# Fitting a minibinder to an MmcQ/YjbR family protein

The chemical problem at this site was to cover aromatic side chains while accommodating the lysines and arginines around them. Rings call for close nonpolar packing, whereas charged groups need water or polar partners. The target was an MmcQ/YjbR family DNA-binding protein from Eubacteriales, and the binder was a helical protein of 93 residues.

Target sequence: MKYEWLDEYLLSLPGAEKDYKPEWAWFRYMIRGKLFAAVCSPRGMKDAAYNGHDLVNLKCGPAEAELLRAQHPEILPGFYCDKRLWIACLLDGALPDRVLRDLCANSHRLVLEKLPKYVQREILGE

Starting binder: GAKKRNYTLENAADYLDEYSASPDLMKELIDFLEWLIKEVSKMKGKIAKKLVKEAKKALKILKKGVKKGDGELIYEAMSRLSGVTELFEELVA

Structure prediction before any mutation:
Amino acid sequence: MKYEWLDEYLLSLPGAEKDYKPEWAWFRYMIRGKLFAAVCSPRGMKDAAYNGHDLVNLKCGPAEAELLRAQHPEILPGFYCDKRLWIACLLDGALPDRVLRDLCANSHRLVLEKLPKYVQREILGE
Amino acid sequence: GAKKRNYTLENAADYLDEYSASPDLMKELIDFLEWLIKEVSKMKGKIAKKLVKEAKKALKILKKGVKKGDGELIYEAMSRLSGVTELFEELVA
């Protein structure tokens, strides 16, 4: 995996907790049980674009996801996800660190904003 | 205690969002799609008919994928779910 900072950065985001789901071989990053990032390494899929790559699934706005996939060959529809709402960033491509970092932060924001306001305040220390 | 999953047309978008990347919730997604098909089948119109048709396709593939533990079928079902979500958004717009 090219982005050695990824795990530490995802865990630095407010309220982030990590677990592992062996059934899907996902490392999950969650806010109060709600997923905002999942790292996995797909194998044996008919769509070969996923095979042999580490990737991170990230939540994204539908219009932005479409634009990002048009601009970046290393951004695919989310793996095992609703393809309108999630992207998969291949972790062995040419995506600049700042772009991936911003996408991680945006995914976290989208998930945080859906939580009850009092939970958001608790997580943000407000 | 654990909260009941009481689906309504008002809260359906939130459940579609919750089920959008939670493969450990596949049984719950199946139940949701069965509820959605039943509720939308009561409606008239082209969008409602398209939604029922697409939801039935997604549901059939998802049930088979879960029963067999088949990642290809689960991948296809989740791909079809995006069409269901889009049609639901159009229905309630």
């Amino acid at each position: 995996m090219k982005y050695e900072w990824l795990d530490e950065y995802l865990l630095s985001l407010p309220g982030a907790e990590k677990d592992y789901k062996p059934e899907w071989a996902w490392f999950r990053y969650m806010i109060r049980g709600k997923l905002f990032a999942a790292v996995c390494s797909p194998r044996g899929m008919k769509d070969a674009a996923y095979n042999g790559h580490d990737l991170v699934n990230l939540k994204c706005g539908p219009a932005e996801a479409e634009l990002l996939r048009a601009q970046h060959p290393e951004i695919l529809p989310g793996f095992y996800c609703d393809k309108r709402l999630w992207i998969a960033c291949l972790l062995d491509g040419a995506l600049p660190d700042r772009v991936l970092r911003d996408l991680c932060a945006n995914s976290h924001r989208l998930v945080l904003e859906k939580l009850p306001k009092y939970v958001q305040r608790e997580i943000l220390g407000e | 205690g654990a909260k009941k999953r009481n689906y309504t047309l008002e809260n359906a978008a939130d459940y579609l969002d919750e089920y959008s990347a939670s493969p450990d919730l596949m049984k719950e997604l199946i139940d949701f799609l069965e509820w959605l098909i039943k509720e939308v089948s009561k409606m008239k119109g082209k969008i409602a008919k398209k939604l029922v048709k697409e939801a039935k396709k997604a549901l059939k593939i998802l049930k088979k994928g879960v029963k067999k533990g088949d990642g290809e079928l689960i991948y296809e079902a989740m791909s079809r779910l995006s069409g269901v979500t889009e049609l639901f958004e159009e229905l309630v717009a």

All structures and changes in binding were computed, and none was measured. Each variant was built from and compared with the parent, meaning the best design up to that point.

## The end of helix 1 and the adjoining loop

The first swap was S20V. The binder's S20, in helix 1, lay against target D82, sharing a backbone hydrogen bond with it, and also hydrogen-bonded to target W86. Taken on its own, S20V appeared to disfavor predicted binding strongly. No reliable bound pose emerged. Valine has no hydroxyl, so it probably gave up the bond to W86 while crowding the backbone pairing.

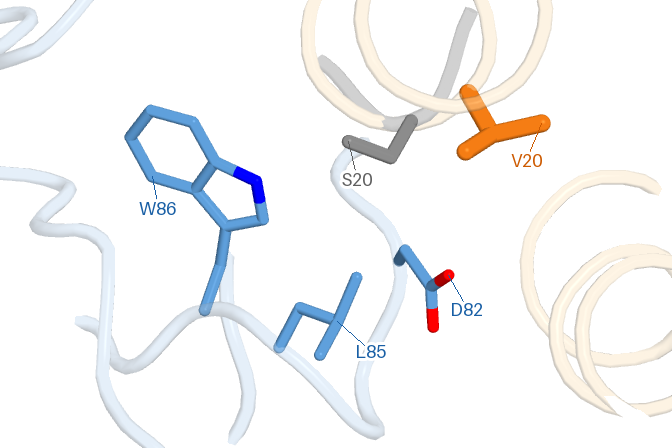
S20V is shown with target D82, L85 and W86, with the old side chain gray, the new one orange and target residues blue, as in every close-up. The close-ups each come from a single predicted structure, whose polar contacts are dashed; the text follows the consensus of the predictions, so the two can differ.

A21E changed the neighboring loop alanine, which rested on target C81 and W86. The swap seemed to diminish predicted affinity. The complex could not be modelled with confidence, but a long, charged side chain plausibly fitted poorly in a snug nonpolar spot.

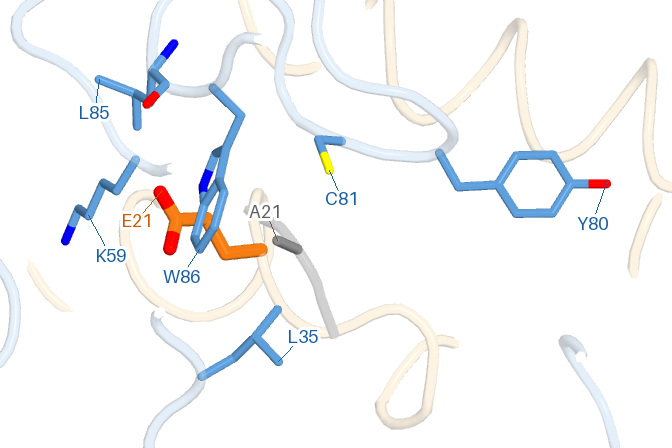
A21E is laid onto the parent's pose, among target L35, K59, Y80, C81, L85 and W86.

## Along helix 4

G71I added a side chain where the binder's glycine had only grazed target M45 and Y80. In the model, it likely disfavored complex formation by a wide margin. The binder's placement became uncertain, suggesting that this apparent gap had no room for isoleucine.

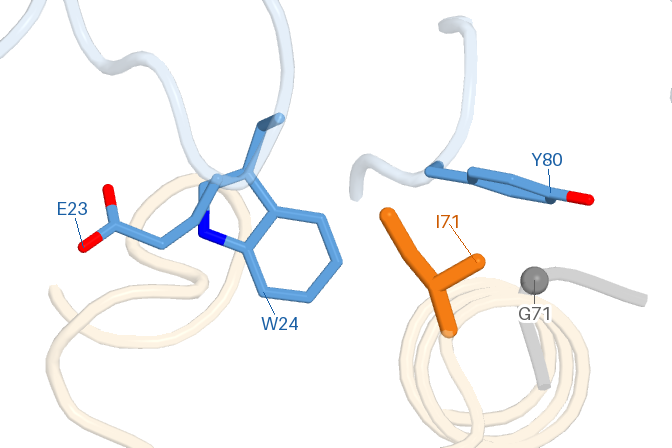
G71I is shown with target E23, W24 and Y80.

M78I replaced a methionine that lay across target Y80 and C81. By itself, it appeared to weaken predicted binding severely, and no trustworthy pose remained. Both residues are hydrophobic, so shape was the likelier cause: isoleucine branches right beside the backbone and cannot extend as methionine does.

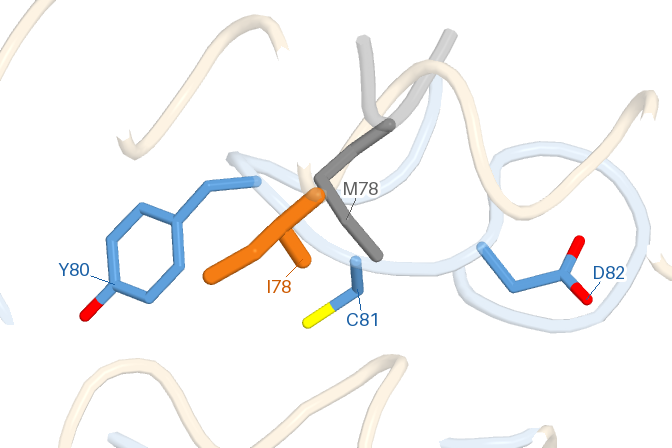
M78I is shown beside target Y80, C81 and D82.

E89D shortened a glutamate that formed a salt bridge with target R84. It seemed to leave predicted affinity about intact. Aspartate kept the bridge, and the backbone of binder G71 gained a hydrogen bond to target Y80. A flexible arginine could presumably meet either acid. The parent retained E89.

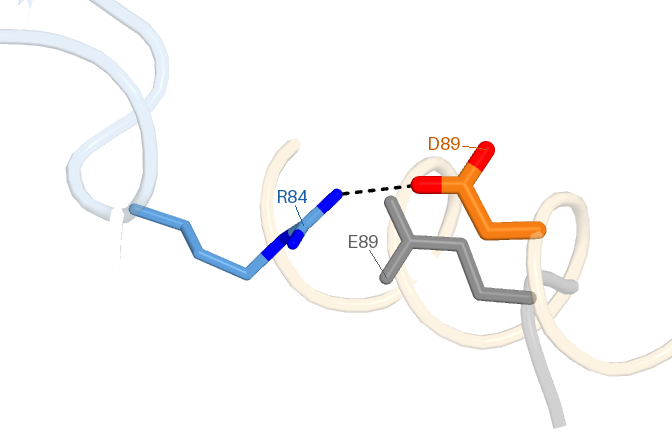
E89D is shown with target R84.

## Helices 1 and 4 at the charged rim

D17W put tryptophan in helix 1, where aspartate had paired with the charge of target K59. The computed effect was that it likely disfavored complex formation. Tryptophan touched target K59, L85, L110 and K114 and hydrogen-bonded to K59 through its backbone, but the salt bridge was gone, as was the contact between binder Y75 and target K83. The extra surface apparently did not repay the loss of a short, well-placed acid.

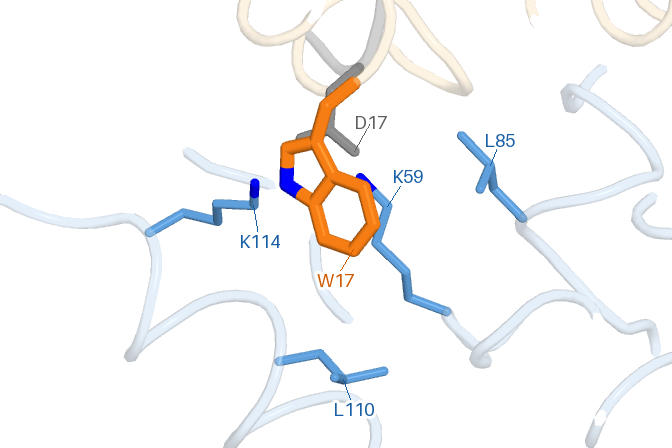
D17W is shown among target K59, L85, L110 and K114.

S82T added a methyl group to a helix 4 serine that sat against target K83 and R84. Taken on its own, it appeared to disfavor modelled binding. No dependable pose was found, hinting that even this much extra bulk was awkward.

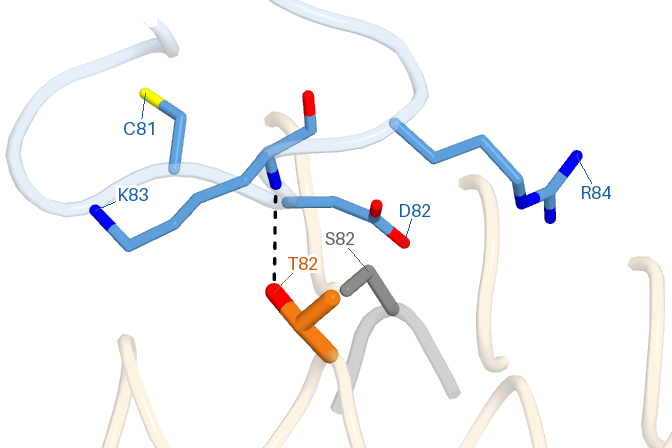
S82T is shown with target C81, D82, K83 and R84.

S82E placed an acid at the same position, beside the target's positive K83 and R84. It seemed to diminish predicted affinity sharply, again without a credible pose. Opposite charges need room to pair, and glutamate may have been too large here, or too near target D82.

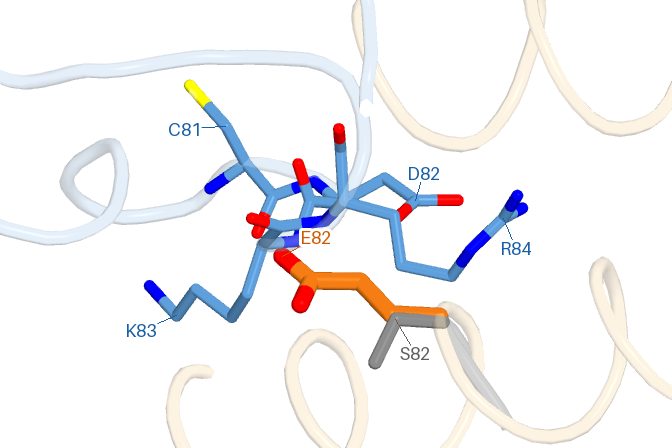
S82E is laid onto the parent's pose, next to target C81, D82, K83 and R84.

## The loop and helix 4 around the aromatic patch

The next variant combined E18M, A21L and S79T. In the parent, E18 of helix 1 made a salt bridge with target K34, loop residue A21 touched target C81 and W86, and S79 of helix 4 touched target K83. Together, the swaps likely disfavored complex formation heavily in the model, and the binder had no well-defined position. A lost charge pair or added bulk could have been responsible, but this variant could not separate them.

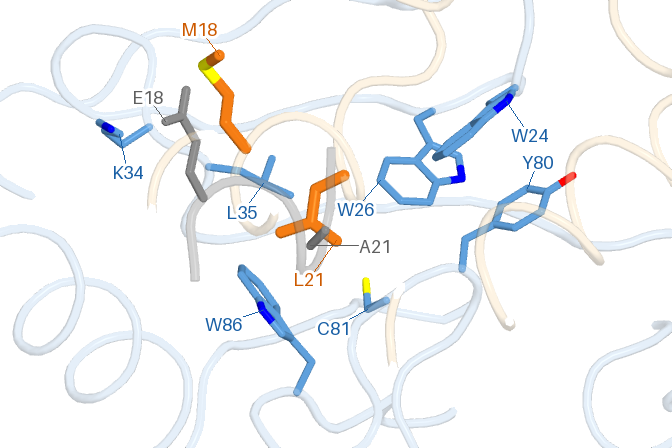
A21L and E18M are shown with target W24, W26, K34, L35, Y80, C81 and W86.

P23N replaced the loop proline that nestled against target W24 and W26. Alone, it appeared to disfavor predicted binding greatly, and it yielded no convincing complex. Proline offers a nonpolar ring to tryptophans and stiffens the backbone, and asparagine probably surrendered both benefits.

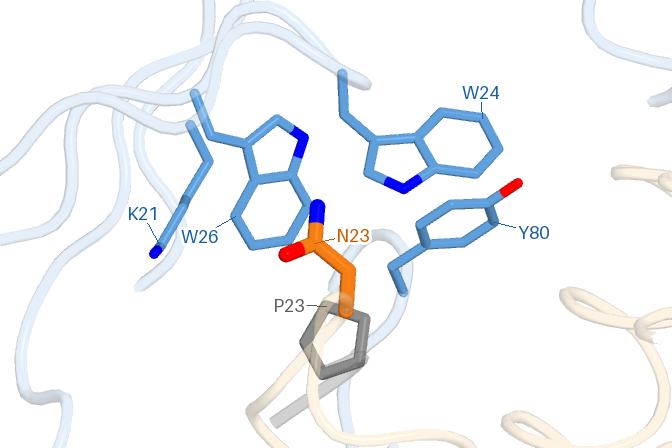
P23N is shown with target K21, W24, W26 and Y80.

Y75E exchanged a helix 4 tyrosine, which touched target M45, Y50, F79, Y80 and K83, for an acid. It seemed to enhance predicted affinity, and the variant became the parent. Glutamate left target Y50 but stayed against M45, F79 and Y80, adding a hydrogen bond to the Y80 backbone and a salt bridge with K83. Although ringed by aromatics, this spot evidently held polar partners that tyrosine had left unused.

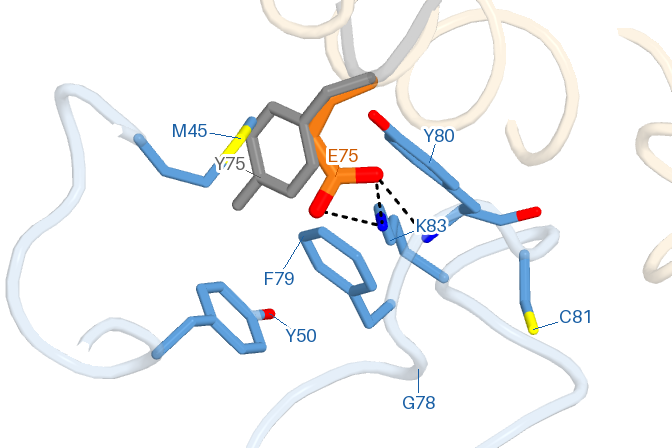
Y75E is shown among target M45, Y50, G78, F79, Y80, C81 and K83.

A21V modestly enlarged the alanine resting on target C81 and W86. In the model, it likely disfavored complex formation. Valine additionally reached target W26 and L35, binder S22 hydrogen-bonded to the backbone of target Y80, and binder M26 met target W24. These gains did not explain the result, though the larger side chain may have displaced the loop from a better fit.

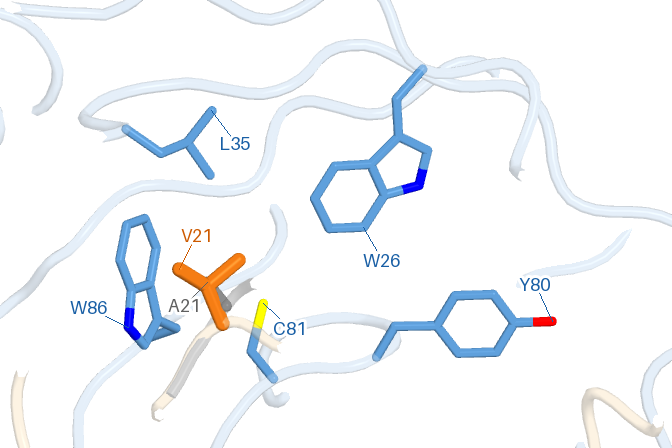
A21V is shown with target W26, L35, Y80, C81 and W86.

E72N, E75N and M78Y then arrived together in helix 4. The binder's E72 had touched target M45 and K46 and bonded to the K46 backbone, E75 had linked the target's Y80 backbone and K83, and M78 had covered target Y80 and C81. As a group, they appeared to favor predicted binding, and all were carried forward.

N72 kept the same contacts, N75 kept the backbone bond and held target K83 by a hydrogen bond, and Y78 covered the same residues as methionine. Binder M26 also settled against target W24. No single swap could be credited, but the result suggested that position 75 could work without a charge and that position 78 could accept a ring.

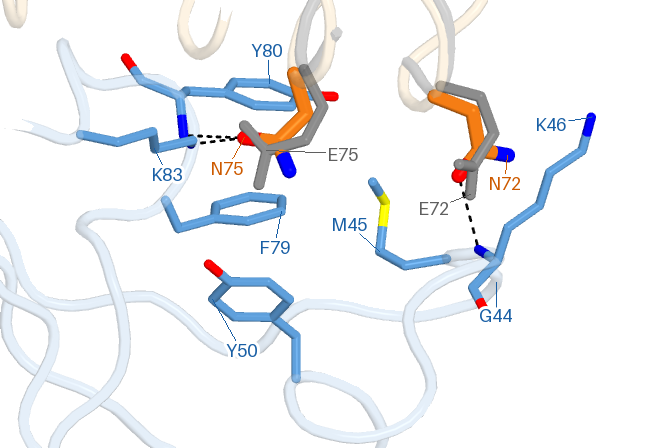
E75N and E72N are shown with target G44, M45, K46, Y50, F79, Y80 and K83.

## The lysines and arginine at the rim

S82H put a ring on the small helix 4 position facing target K83 and R84. It seemed to diminish predicted affinity substantially. Histidine kept those contacts and bonded to the R84 backbone, while binder P23 gained contact with target Y80 and binder D24 with target W24. The contacts gave no reason for the drop, but threonine, glutamate and histidine all exceed serine in size, pointing to limited space.

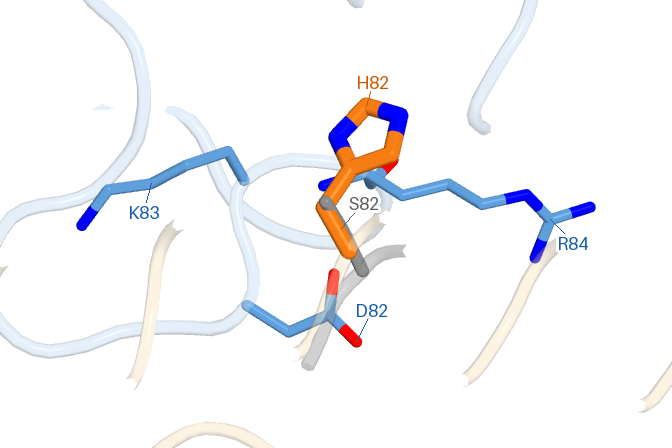
S82H is shown beside target D82, K83 and R84.

D17E lengthened the helix 1 acid paired with target K59. The prediction was that it likely disfavored complex formation. Glutamate lay along K59 and formed salt bridges with both it and target K114, so the contacts did not account for the loss. Given the tryptophan result, aspartate's compact geometry may have mattered as well as its charge.

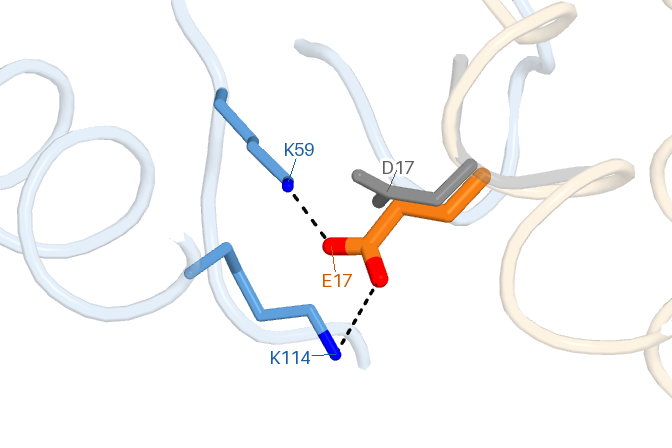
D17E is shown with target K59 and K114.

## The loop and the start of helix 2

P23S put a small polar residue in place of the proline lying on target W24 and W26. Taken on its own, it appeared to disfavor predicted binding. Serine only brushed target W24 and R28. As with asparagine, the likely cost was the loss of proline's packing and rigidity.

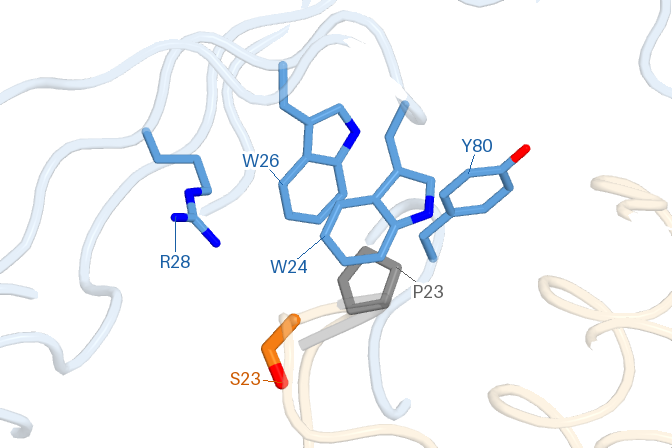
P23S is shown with target W24, W26, R28 and Y80.

M26N altered a helix 2 methionine that leaned on target W24. It seemed to leave modelled affinity essentially intact. Asparagine made only glancing contact with the ring, so the methionine's packing probably contributed little. The parent kept M26.

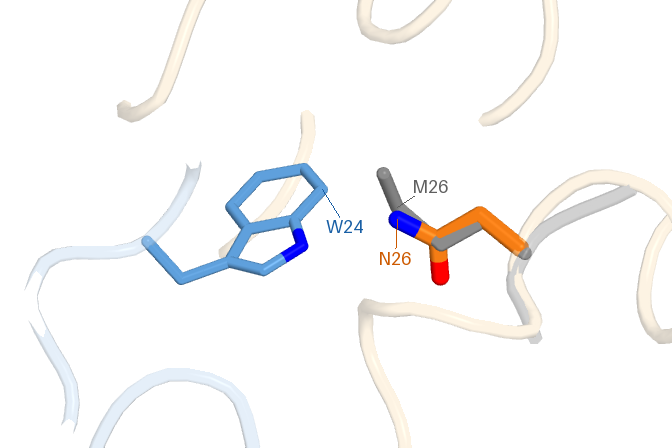
M26N is shown next to target W24.

S22D changed a loop serine that had no consistent contact with the target. In the model, it likely favored complex formation, and it joined the parent. Aspartate tucked against target W26 and L35 and formed a salt bridge with R28. Binder E18 also gained packing against target K34, and binder P23 against target Y80. The swap plausibly supplied a new anchor without sacrificing an old one.

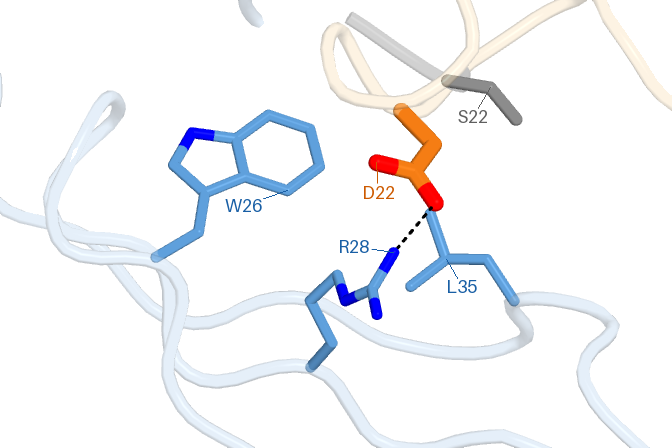
S22D is shown with target W26, R28 and L35.

A21L, now without companion swaps, replaced the alanine on target C81 and W86. It appeared to disfavor predicted binding strongly. Leucine additionally touched target W26, L35 and N57, and binder N72 bonded to the backbone of target G44. Once again, wider contact did not explain the outcome. Since glutamate and valine had also fared worse, the loop probably seated best with a very small residue here.

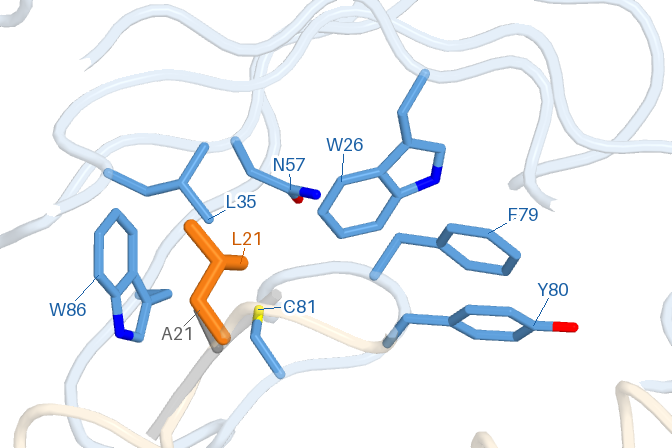
A21L is shown among target W26, L35, N57, F79, Y80, C81 and W86.

## The whole interface

The best design carried S22D, E72N, Y75N (by way of glutamate) and M78Y. Its interface was modelled with confidence, and its predicted binding was far better than that of the starting binder.

Final binder: GAKKRNYTLENAADYLDEYSADPDLMKELIDFLEWLIKEVSKMKGKIAKKLVKEAKKALKILKKGVKKGDGNLINEAYSRLSGVTELFEELVA

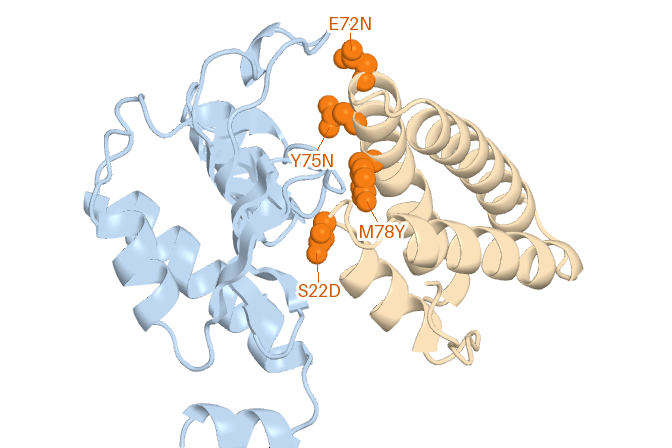
The final complex is shown with the target pale blue, the binder pale orange and the side chains that differ from the start as orange spheres.

The predictions favored a closely fitted stretch from the end of helix 1 through the loop. Its key binder residues were a short acid at 17 for target K59, serine at 20 for target D82 and W86, alanine at 21 against target C81 and W86, aspartate at 22 for target R28, and proline at 23 on target W24 and W26.

On helix 4, they favored a polar residue at 75 that could bond to the target's Y80 backbone and K83, methionine or tyrosine at 78 over target Y80 and C81, and serine at 82. Binder position 89 accepted either acid opposite target R84, and position 26 tolerated a polar residue.

They argued against enlarging binder positions 17, 21, 71 or 82, placing valine at 20 or isoleucine at 78, and trading the proline for a polar residue. Touching more of this target was often no help to predicted binding, which tended to improve when a suitably sized side chain met an available polar partner.